# Editing a minibinder against a DUF2442 protein

The target was a DUF2442 domain-containing protein from Alphaproteobacteria.

Target sequence: MSTLEIDVGDIRPVAVEFTADELVVTLADGRRIATPLDWYPSLLHASAAARTNFELMPMGIHWPELDEDLGIAGMLRGRSATRASQA

Starting binder sequence: SAIREVKIYRASSHSEAIEIVRETFRKAGIPEEKLEKVRRKLAKPPDPSKLLVRFYFSYEGILLVEIEDLEREVILAQAFFPIPQ

Here is the predicted structure of the unmutated complex.
């Protein structure tokens, strides 16, 4: 079976922004995902320096100072992290 | 697309999910010591009976491991791992 006729887009993150209450990720295909920051308590409670110290990965984001990894596929499914949802 | 391959497995316990990750790491050549990061991220042990373990392999040789509780619709653990080579 071929899935070549279905293009789910390029989920590679190219930008990450924080507002007062949201994490906003821009994908290579132009989509923007805005999600509540309180879904990720480690990000919510982090210093501005630690929060902005991130690495863009092929399919998500890594925060070396926070021990936090976030995959784009899960964001697109609307899933919070367990650590985020139990603040 | 950054995703080369997705492998998906069902698990009925945290210990079963961890064994699935262990075997996947072994096949991918990822050192077993890296498994501790997955164990640490599952440090809050509910007893869910419906878990989904997803492995996203990128063209760049990065693996994303994702363990989801299907009943609560939350991600219990996720982490990136470089694949040696």
């Amino acid at each position: 079976m071929s899935t070549l006729e279905i293009d789910v887009g390029d989920i590679r993150p190219v930008a990450v922004e924080f507002t007062a209450d949201e994490l906003v990720v821009t994908l290579a295909d132009g989509r923007r995902i805005a999600t509540p920051l309180d879904w990720y308590p480690s990000l919510l409670h982090a210093s501005a320096a630690a929060r902005t110290n991130f690495e863009l990965m092929p399919m998500g984001i890594h925060w070396p100072e926070l021990d936090e990894d976030l995959g784009i596929a899960g964001m697109l499914r609307g899933r919070s992290a367990t650590r985020a949802s139990q603040a | 697309s950054a995703i080369r391959e997705v492998k998906i497995y069902r698990a009925s316990s945290h210990s079963e999910a961890i064994e699935i990750v262990r075997e996947t790491f072994r096949k991918a050549g990822i050192p077993e010591e890296k498994l501790e990061k997955v164990r640490r991220k599952l440090a809050k042990p509910p007893d869910p009976s419906k878990l989904l373990v997803r492995f996203y392999f990128s063209y760049e040789g990065i693996l994303l491991v994702e363990i989801e509780d299907l009943e609560r619709e939350v991600i219990l653990a996720q982490a990136f791992f470089p694949i040696p080579q």

Every structure and every verdict on binding here came from computation, not from experiment.

## Target Arg77 and the Asp67–Gly71 strand

The first variant carried Arg54→Trp in strand 2 of the binder and scored level with the starting design. Arg54 had sat close to target Arg77, positive charge beside positive charge, whereas tryptophan packed against that arginine. Binder Ile3 and Leu64 also gained contact with target Met59 and Gly71, respectively, and binder Glu66 hydrogen-bonded to the backbone of target Gly74. These seemingly helpful changes brought no net benefit, so the starting design remained the incumbent.

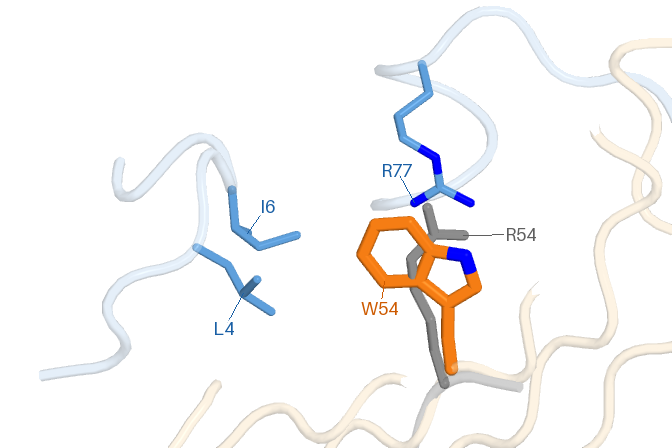
Arg54→Trp, with the old side chain in gray, the new one in orange, and target Leu4, Ile6 and Arg77 in blue. Throughout, dashed lines are the polar contacts of just the one model drawn; the text goes by what most predictions agree on, which may be fewer bonds.

With Gln78→Arg, in binder strand 4, predicted affinity was far lower. Glutamine had hydrogen-bonded to the backbone of target Asp69 and Gly71 while resting against Asp69 and Leu70. The variant could not be placed reliably on the target, leaving its contacts unknown. Perhaps the longer, charged arginine did not fit where a neutral amide had met the backbone.

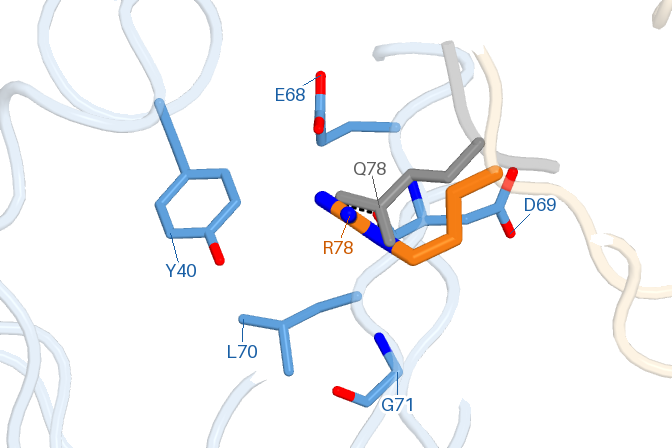
Gln78→Arg, shown with target Asp69, Leu70 and Gly71.

Lys37→Tyr, in binder helix 2, underperformed badly in silico. Lysine's salt bridge to target Asp69 gave way to a hydrogen bond and packing with target Asp67. Binder Arg40 also lost its salt bridge to Asp67, and binder Leu76 its contact with target Thr82. A neutral ring was apparently a poor substitute for charge pairing on this acidic stretch.

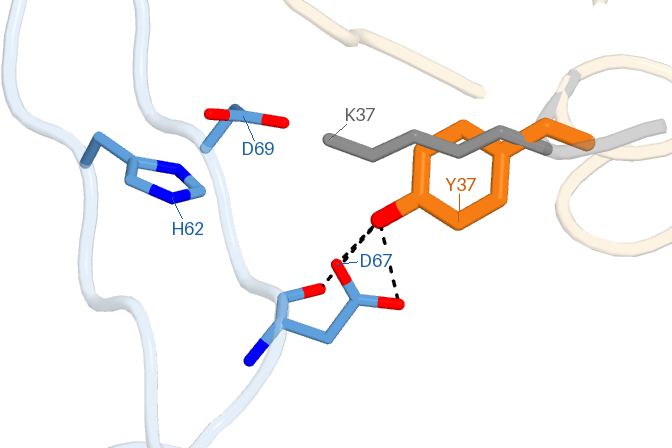
Lys37→Tyr beside target His62, Asp67 and Asp69.

## The binder's N-terminus and sheet face

Ala2→Pro, in the binder's N-terminal loop, was superior by the score. Alanine had packed only against target Pro58, while proline reached Ile11, Arg12 and Met59 as well. Its ring offers more nonpolar surface and restricts the backbone, which may have settled the loop onto this patch. The gain came despite the loss of two contacts with target Thr82: a backbone hydrogen bond from binder Ile75 and packing from binder Leu76. This variant became the incumbent.

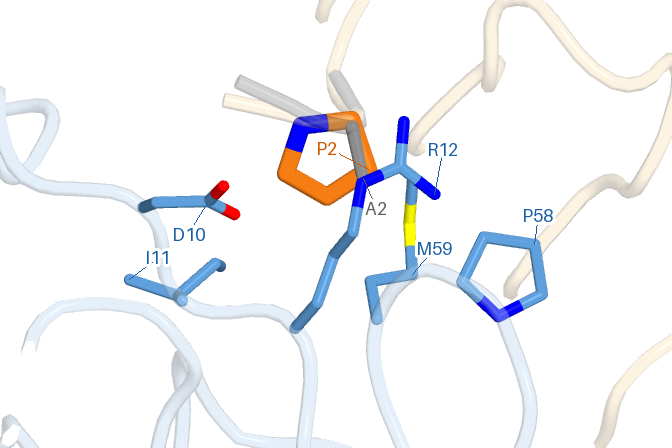
Ala2→Pro with target Ile11, Arg12, Pro58 and Met59.

Gln78→Met, in strand 4, proved far inferior to the incumbent by the score. Methionine lay against target Asp69, Leu70 and Gly71, but glutamine's hydrogen bond to the Gly71 backbone was gone, and binder Phe80 lost contact with target Leu70. Since the two side chains are similar in size, the result suggested that this site needed the polar amide as well as the bulk.

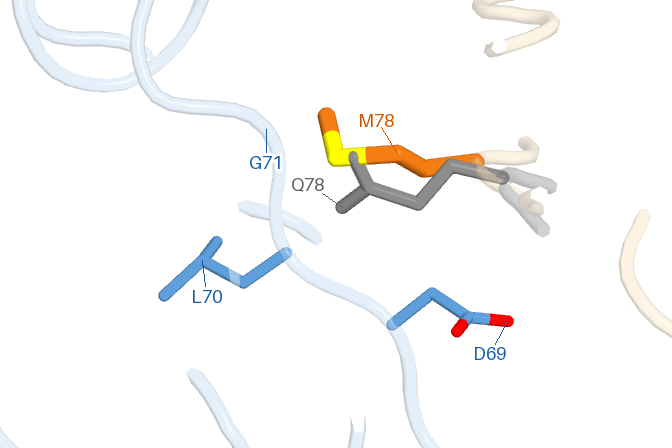
Gln78→Met alongside target Asp69, Leu70 and Gly71.

The strand 3 edit Glu66→Met gave a lower predicted affinity. A salt bridge to target Arg77 was exchanged for packing against target Gly74. Binder Tyr56 also lost its hydrogen bond to Arg77, binder Glu68 stopped packing against target Arg79, and binder Ser58 shifted from target Pro58 to Met59. New salt bridges, from binder Arg54 to target Glu5 and from binder Glu73 to target Arg79, seemingly could not make up for the disrupted polar network around Arg77.

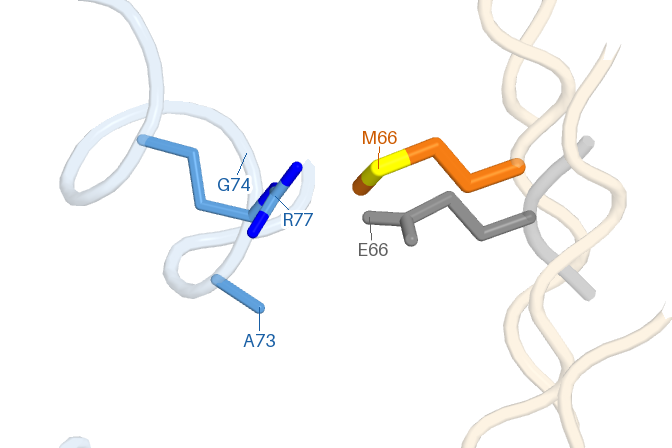
Glu66→Met with target Ala73, Gly74 and Arg77.

A variant with Phe80→Ile in strand 4 underperformed in silico. The phenyl ring had spanned target Met57, Met59, Gly60, Asp69 and Leu70, and the smaller, branched isoleucine no longer reached Met59 or Leu70. That reduced coverage was the likely cost. Elsewhere, binder Lys41 gained a salt bridge to target Glu68, binder Leu64 met target Gly71, and binder Ser58 moved from target Pro58 to Met59.

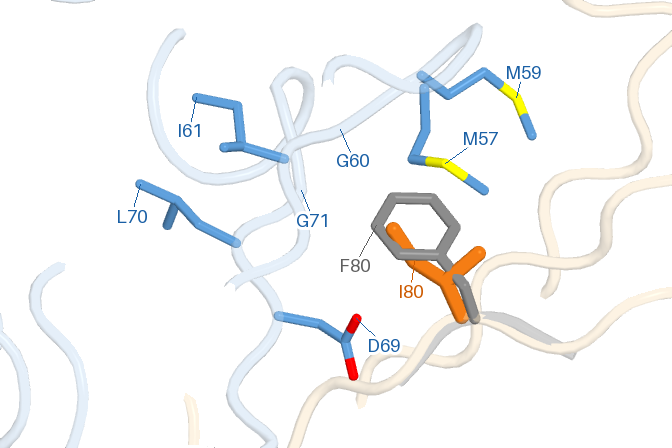
Phe80→Ile, shown with target Met57, Met59, Gly60, Asp69 and Leu70.

Ser1→Ala and Pro2→Ala were made together at the N-terminus, and the pair was inferior by the score. Serine had only grazed target Gly9 and Asp10, and its replacement grazed Asp10. At position 2, alanine kept target Arg12 and Pro58 but gave up Ile11 and Met59. Binder Ser58 picked up target Met59, while binder Phe80 lost target Leu70. The earlier single edit at position 2 pointed to proline's removal as the probable cause, though Ser1→Ala was never tested alone.

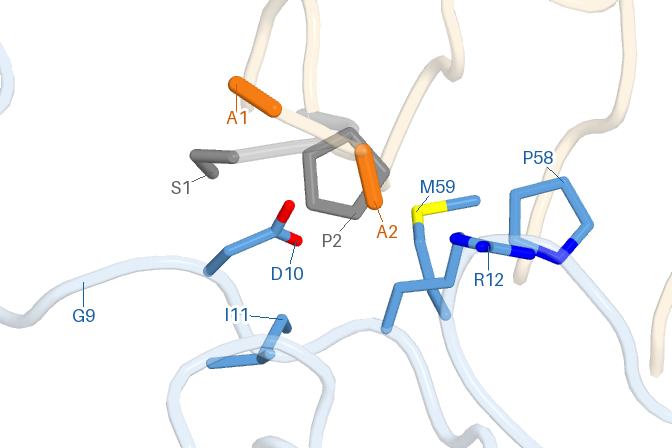
Ser1→Ala and Pro2→Ala with target Asp10, Ile11, Arg12, Pro58 and Met59.

## Across the binder's strands

Ile8→Val, in strand 1, outperformed the incumbent in silico. Neither side chain made a lasting contact with the target, so the contacts did not explain the result. Valine is one carbon smaller and retains the β-branching that suits a strand. The edit was carried forward alongside Pro2.

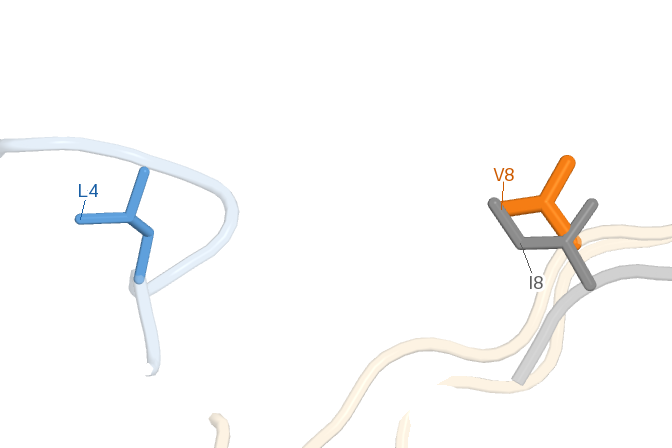
Ile8→Val, drawn with target Leu4.

For Ile62→Met, in strand 3, predicted affinity was lower. Both residues packed against target Met57 and Pro58, so no lost contact accounted for the drop. Possibly the more rigid isoleucine presented a better-defined surface to this hydrophobic patch than flexible methionine did.

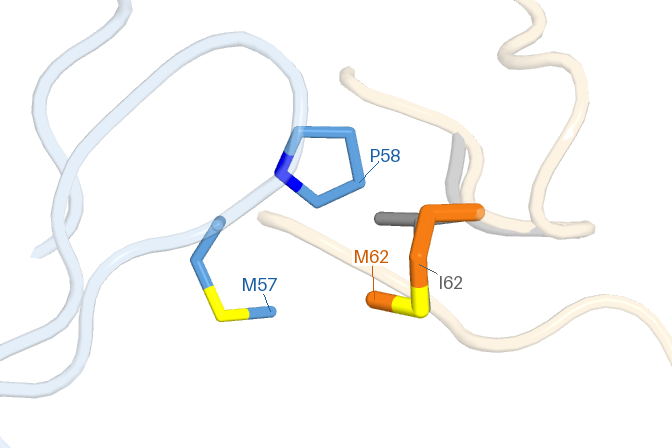
Ile62→Met beside target Met57 and Pro58.

Val74→Glu, in strand 4, left predicted affinity essentially unchanged. Valine had lightly brushed target Arg79, Ser80, Thr82 and Arg83, and glutamate formed a hydrogen bond to Thr82. A bond to this loop may have been worth little more than the interactions with water that it replaced. The incumbent kept Val74.

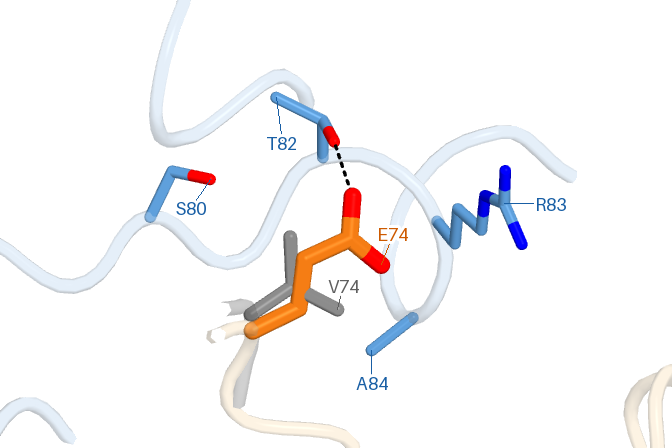
Val74→Glu with target Ser80, Thr82 and Arg83.

The next variant combined Pro45→Gln, in a loop, with Tyr56→Phe, in strand 2, and was superior by the score. Position 45 had no persistent target contact before or after. Phenylalanine preserved tyrosine's packing against target Met59 and Ala73 but, lacking the hydroxyl, lost the hydrogen bond to target Arg77. Binder Gln78 meanwhile regained a hydrogen bond to the backbone of target Asp69. The hydroxyl thus appeared dispensable, although neither edit could be credited separately. Both entered the incumbent.

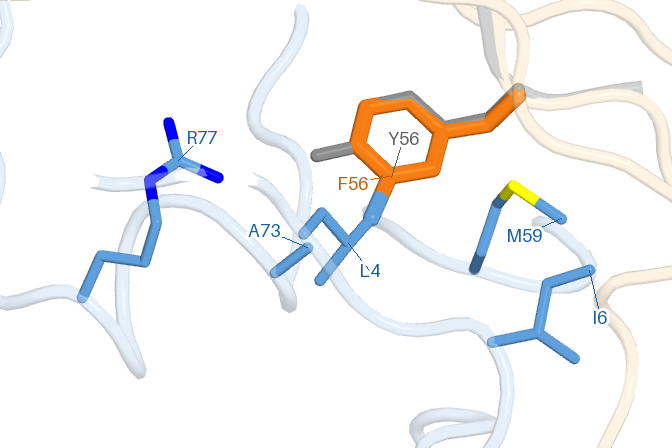
Tyr56→Phe, shown with target Met59, Ala73 and Arg77.

Together, Phe56→His in strand 2 and Ile75→Asp in strand 4 underperformed by a wide margin in silico. Histidine held on to target Met59 but not Ala73. Aspartate, like isoleucine, packed against target Arg79 and made a backbone hydrogen bond with target Ser80. Binder Glu68 lost its salt bridge to target Arg77, and binder Gln78 lost both its hydrogen bond and its packing with target Asp69, which gained a salt bridge from binder Lys41. Each edit put a polar group in place of a hydrophobic one, and either could have been responsible.

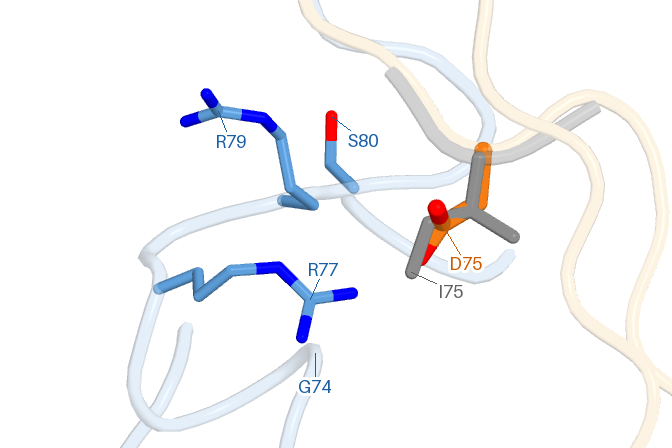
Ile75→Asp with target Arg77, Arg79 and Ser80.

## Binder helix 2 and the sheet

With Lys37→Glu in helix 2, predicted affinity was much lower. In the incumbent, lysine formed salt bridges to both target Asp67 and Asp69, and glutamate put a negative charge beside those same carboxylates. Repulsion in place of attraction was the natural explanation. Binder Lys41 traded its hydrogen bond to the Asp67 backbone for a salt bridge to Asp69, and binder Ser58 gained contact with target Met59, without rescuing the variant.

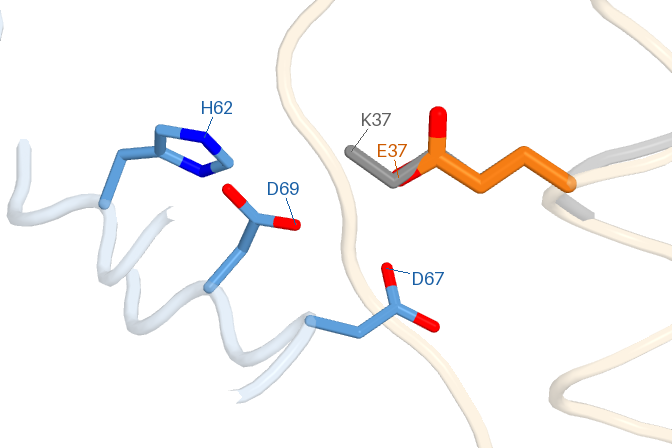
Lys37→Glu alongside target His62, Asp67 and Asp69.

Arg10→Met, in strand 1, was inferior by the score. Neither residue engaged the target consistently. The edit removed a positive charge from the binder, but the contacts offered no reason why that should matter.

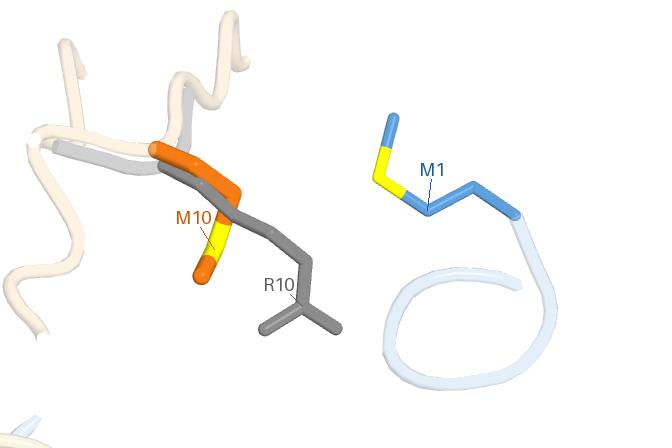
Arg10→Met, drawn with target Met1.

The single edit Phe56→Leu, in strand 2, underperformed severely in silico. Leucine still touched target Met59 but fell short of Ala73, as histidine had. Tyrosine and phenylalanine had each reached both residues, suggesting that hydrophobicity alone was insufficient and that the site favored the reach and flat face of a six-membered aromatic ring.

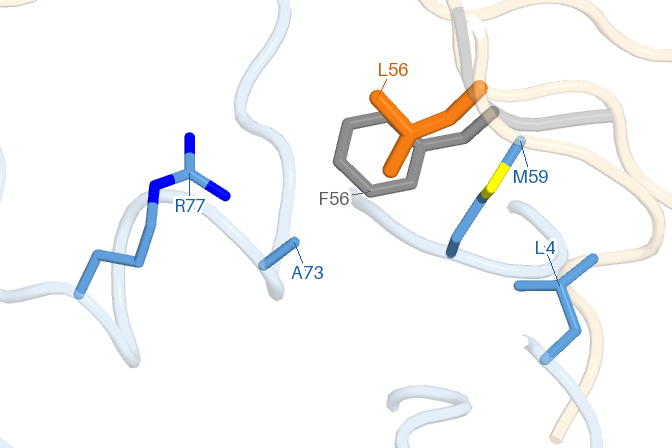
Phe56→Leu with target Met59, Ala73 and Arg77.

Lys37→Arg, in helix 2, lowered predicted affinity. Arginine kept the salt bridges to target Asp67 and Asp69, so the pairings themselves did not explain the decline. The penalty was milder than with tyrosine or glutamate, consistent with a need for positive charge, and lysine's compact ammonium group may simply have fitted better than a broad guanidinium.

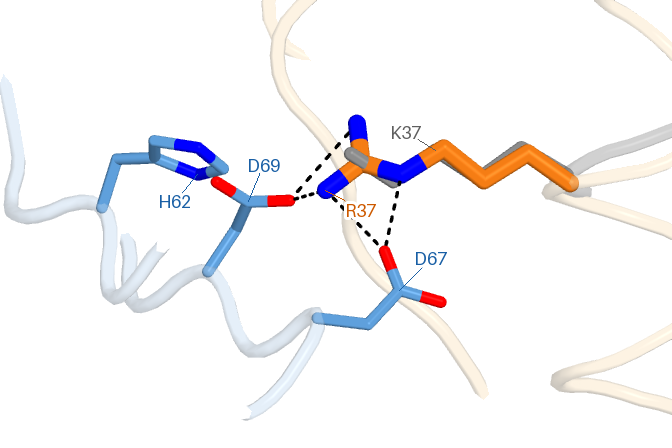
Lys37→Arg beside target His62, Asp67 and Asp69.

A variant pairing Glu66→Asn in strand 3 with Gln78→Arg in strand 4 was far inferior by the score. The edits removed the carboxylate that had paired with target Arg77 and the amide that had bonded to the backbone of target Asp69 and Gly71. No dependable binding arrangement emerged from which to read new contacts. Gln78→Arg had behaved similarly alone and may have been enough to cause this, leaving the effect of Glu66→Asn unresolved.

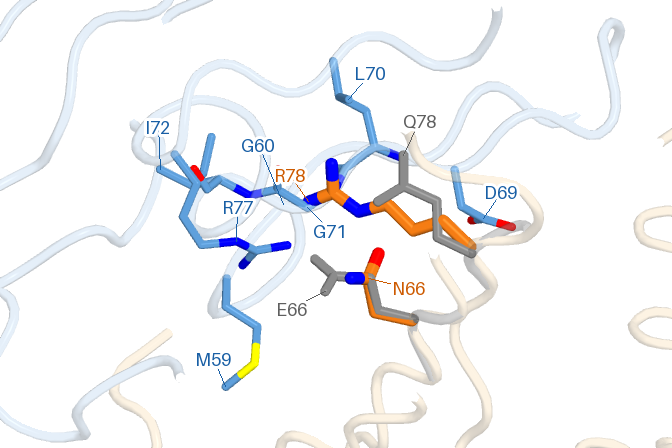
Glu66→Asn and Gln78→Arg laid onto the earlier design's pose, with target Asp69, Leu70, Gly71 and Arg77.

## The whole interface

The best design overall carried Ala2→Pro, Ile8→Val, Pro45→Gln and Tyr56→Phe. Its predicted affinity was far higher than that of the starting design, and its interface was modelled with confidence.

Final binder sequence: SPIREVKVYRASSHSEAIEIVRETFRKAGIPEEKLEKVRRKLAKQPDPSKLLVRFFFSYEGILLVEIEDLEREVILAQAFFPIPQ

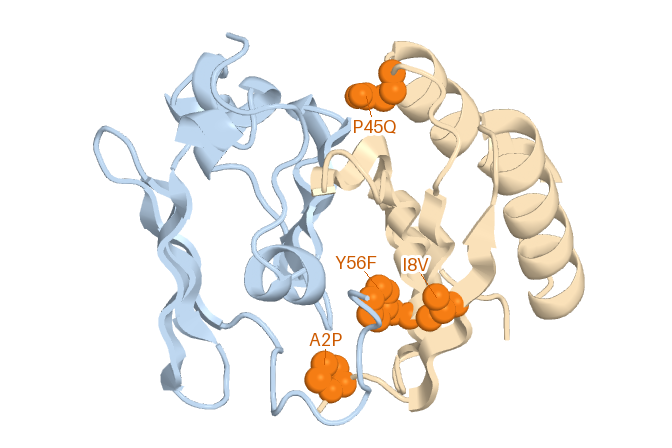
The final complex, with the target in pale blue, the binder in pale orange, and side chains that differ from the start as orange spheres.

The predictions favored broad nonpolar coverage of target Met57, Pro58 and Met59. On the binder, that meant proline at position 2, isoleucine at 62, phenylalanine at 80, and an aromatic ring at 56 large enough to reach target Ala73 as well.

Around that patch, they favored closely matched polar groups. Binder Lys37, supported by Arg40, paired with the acidic strand bearing target Asp67 and Asp69, and binder Gln78 offered its amide to that strand's backbone. Binder Glu66 paired with target Arg77, while binder Glu68, never edited, bridged target Arg77 and Arg79. Binder Val8 and Arg10 were also preferred, for reasons the contacts did not reveal.

By these predictions, the edits most worth avoiding were removing or reversing the charge at binder position 37, replacing the amide at 78, and shrinking the ring at 56. Arginine at 37, methionine at 62 or 66, and isoleucine at 80 carried smaller but clear computed penalties.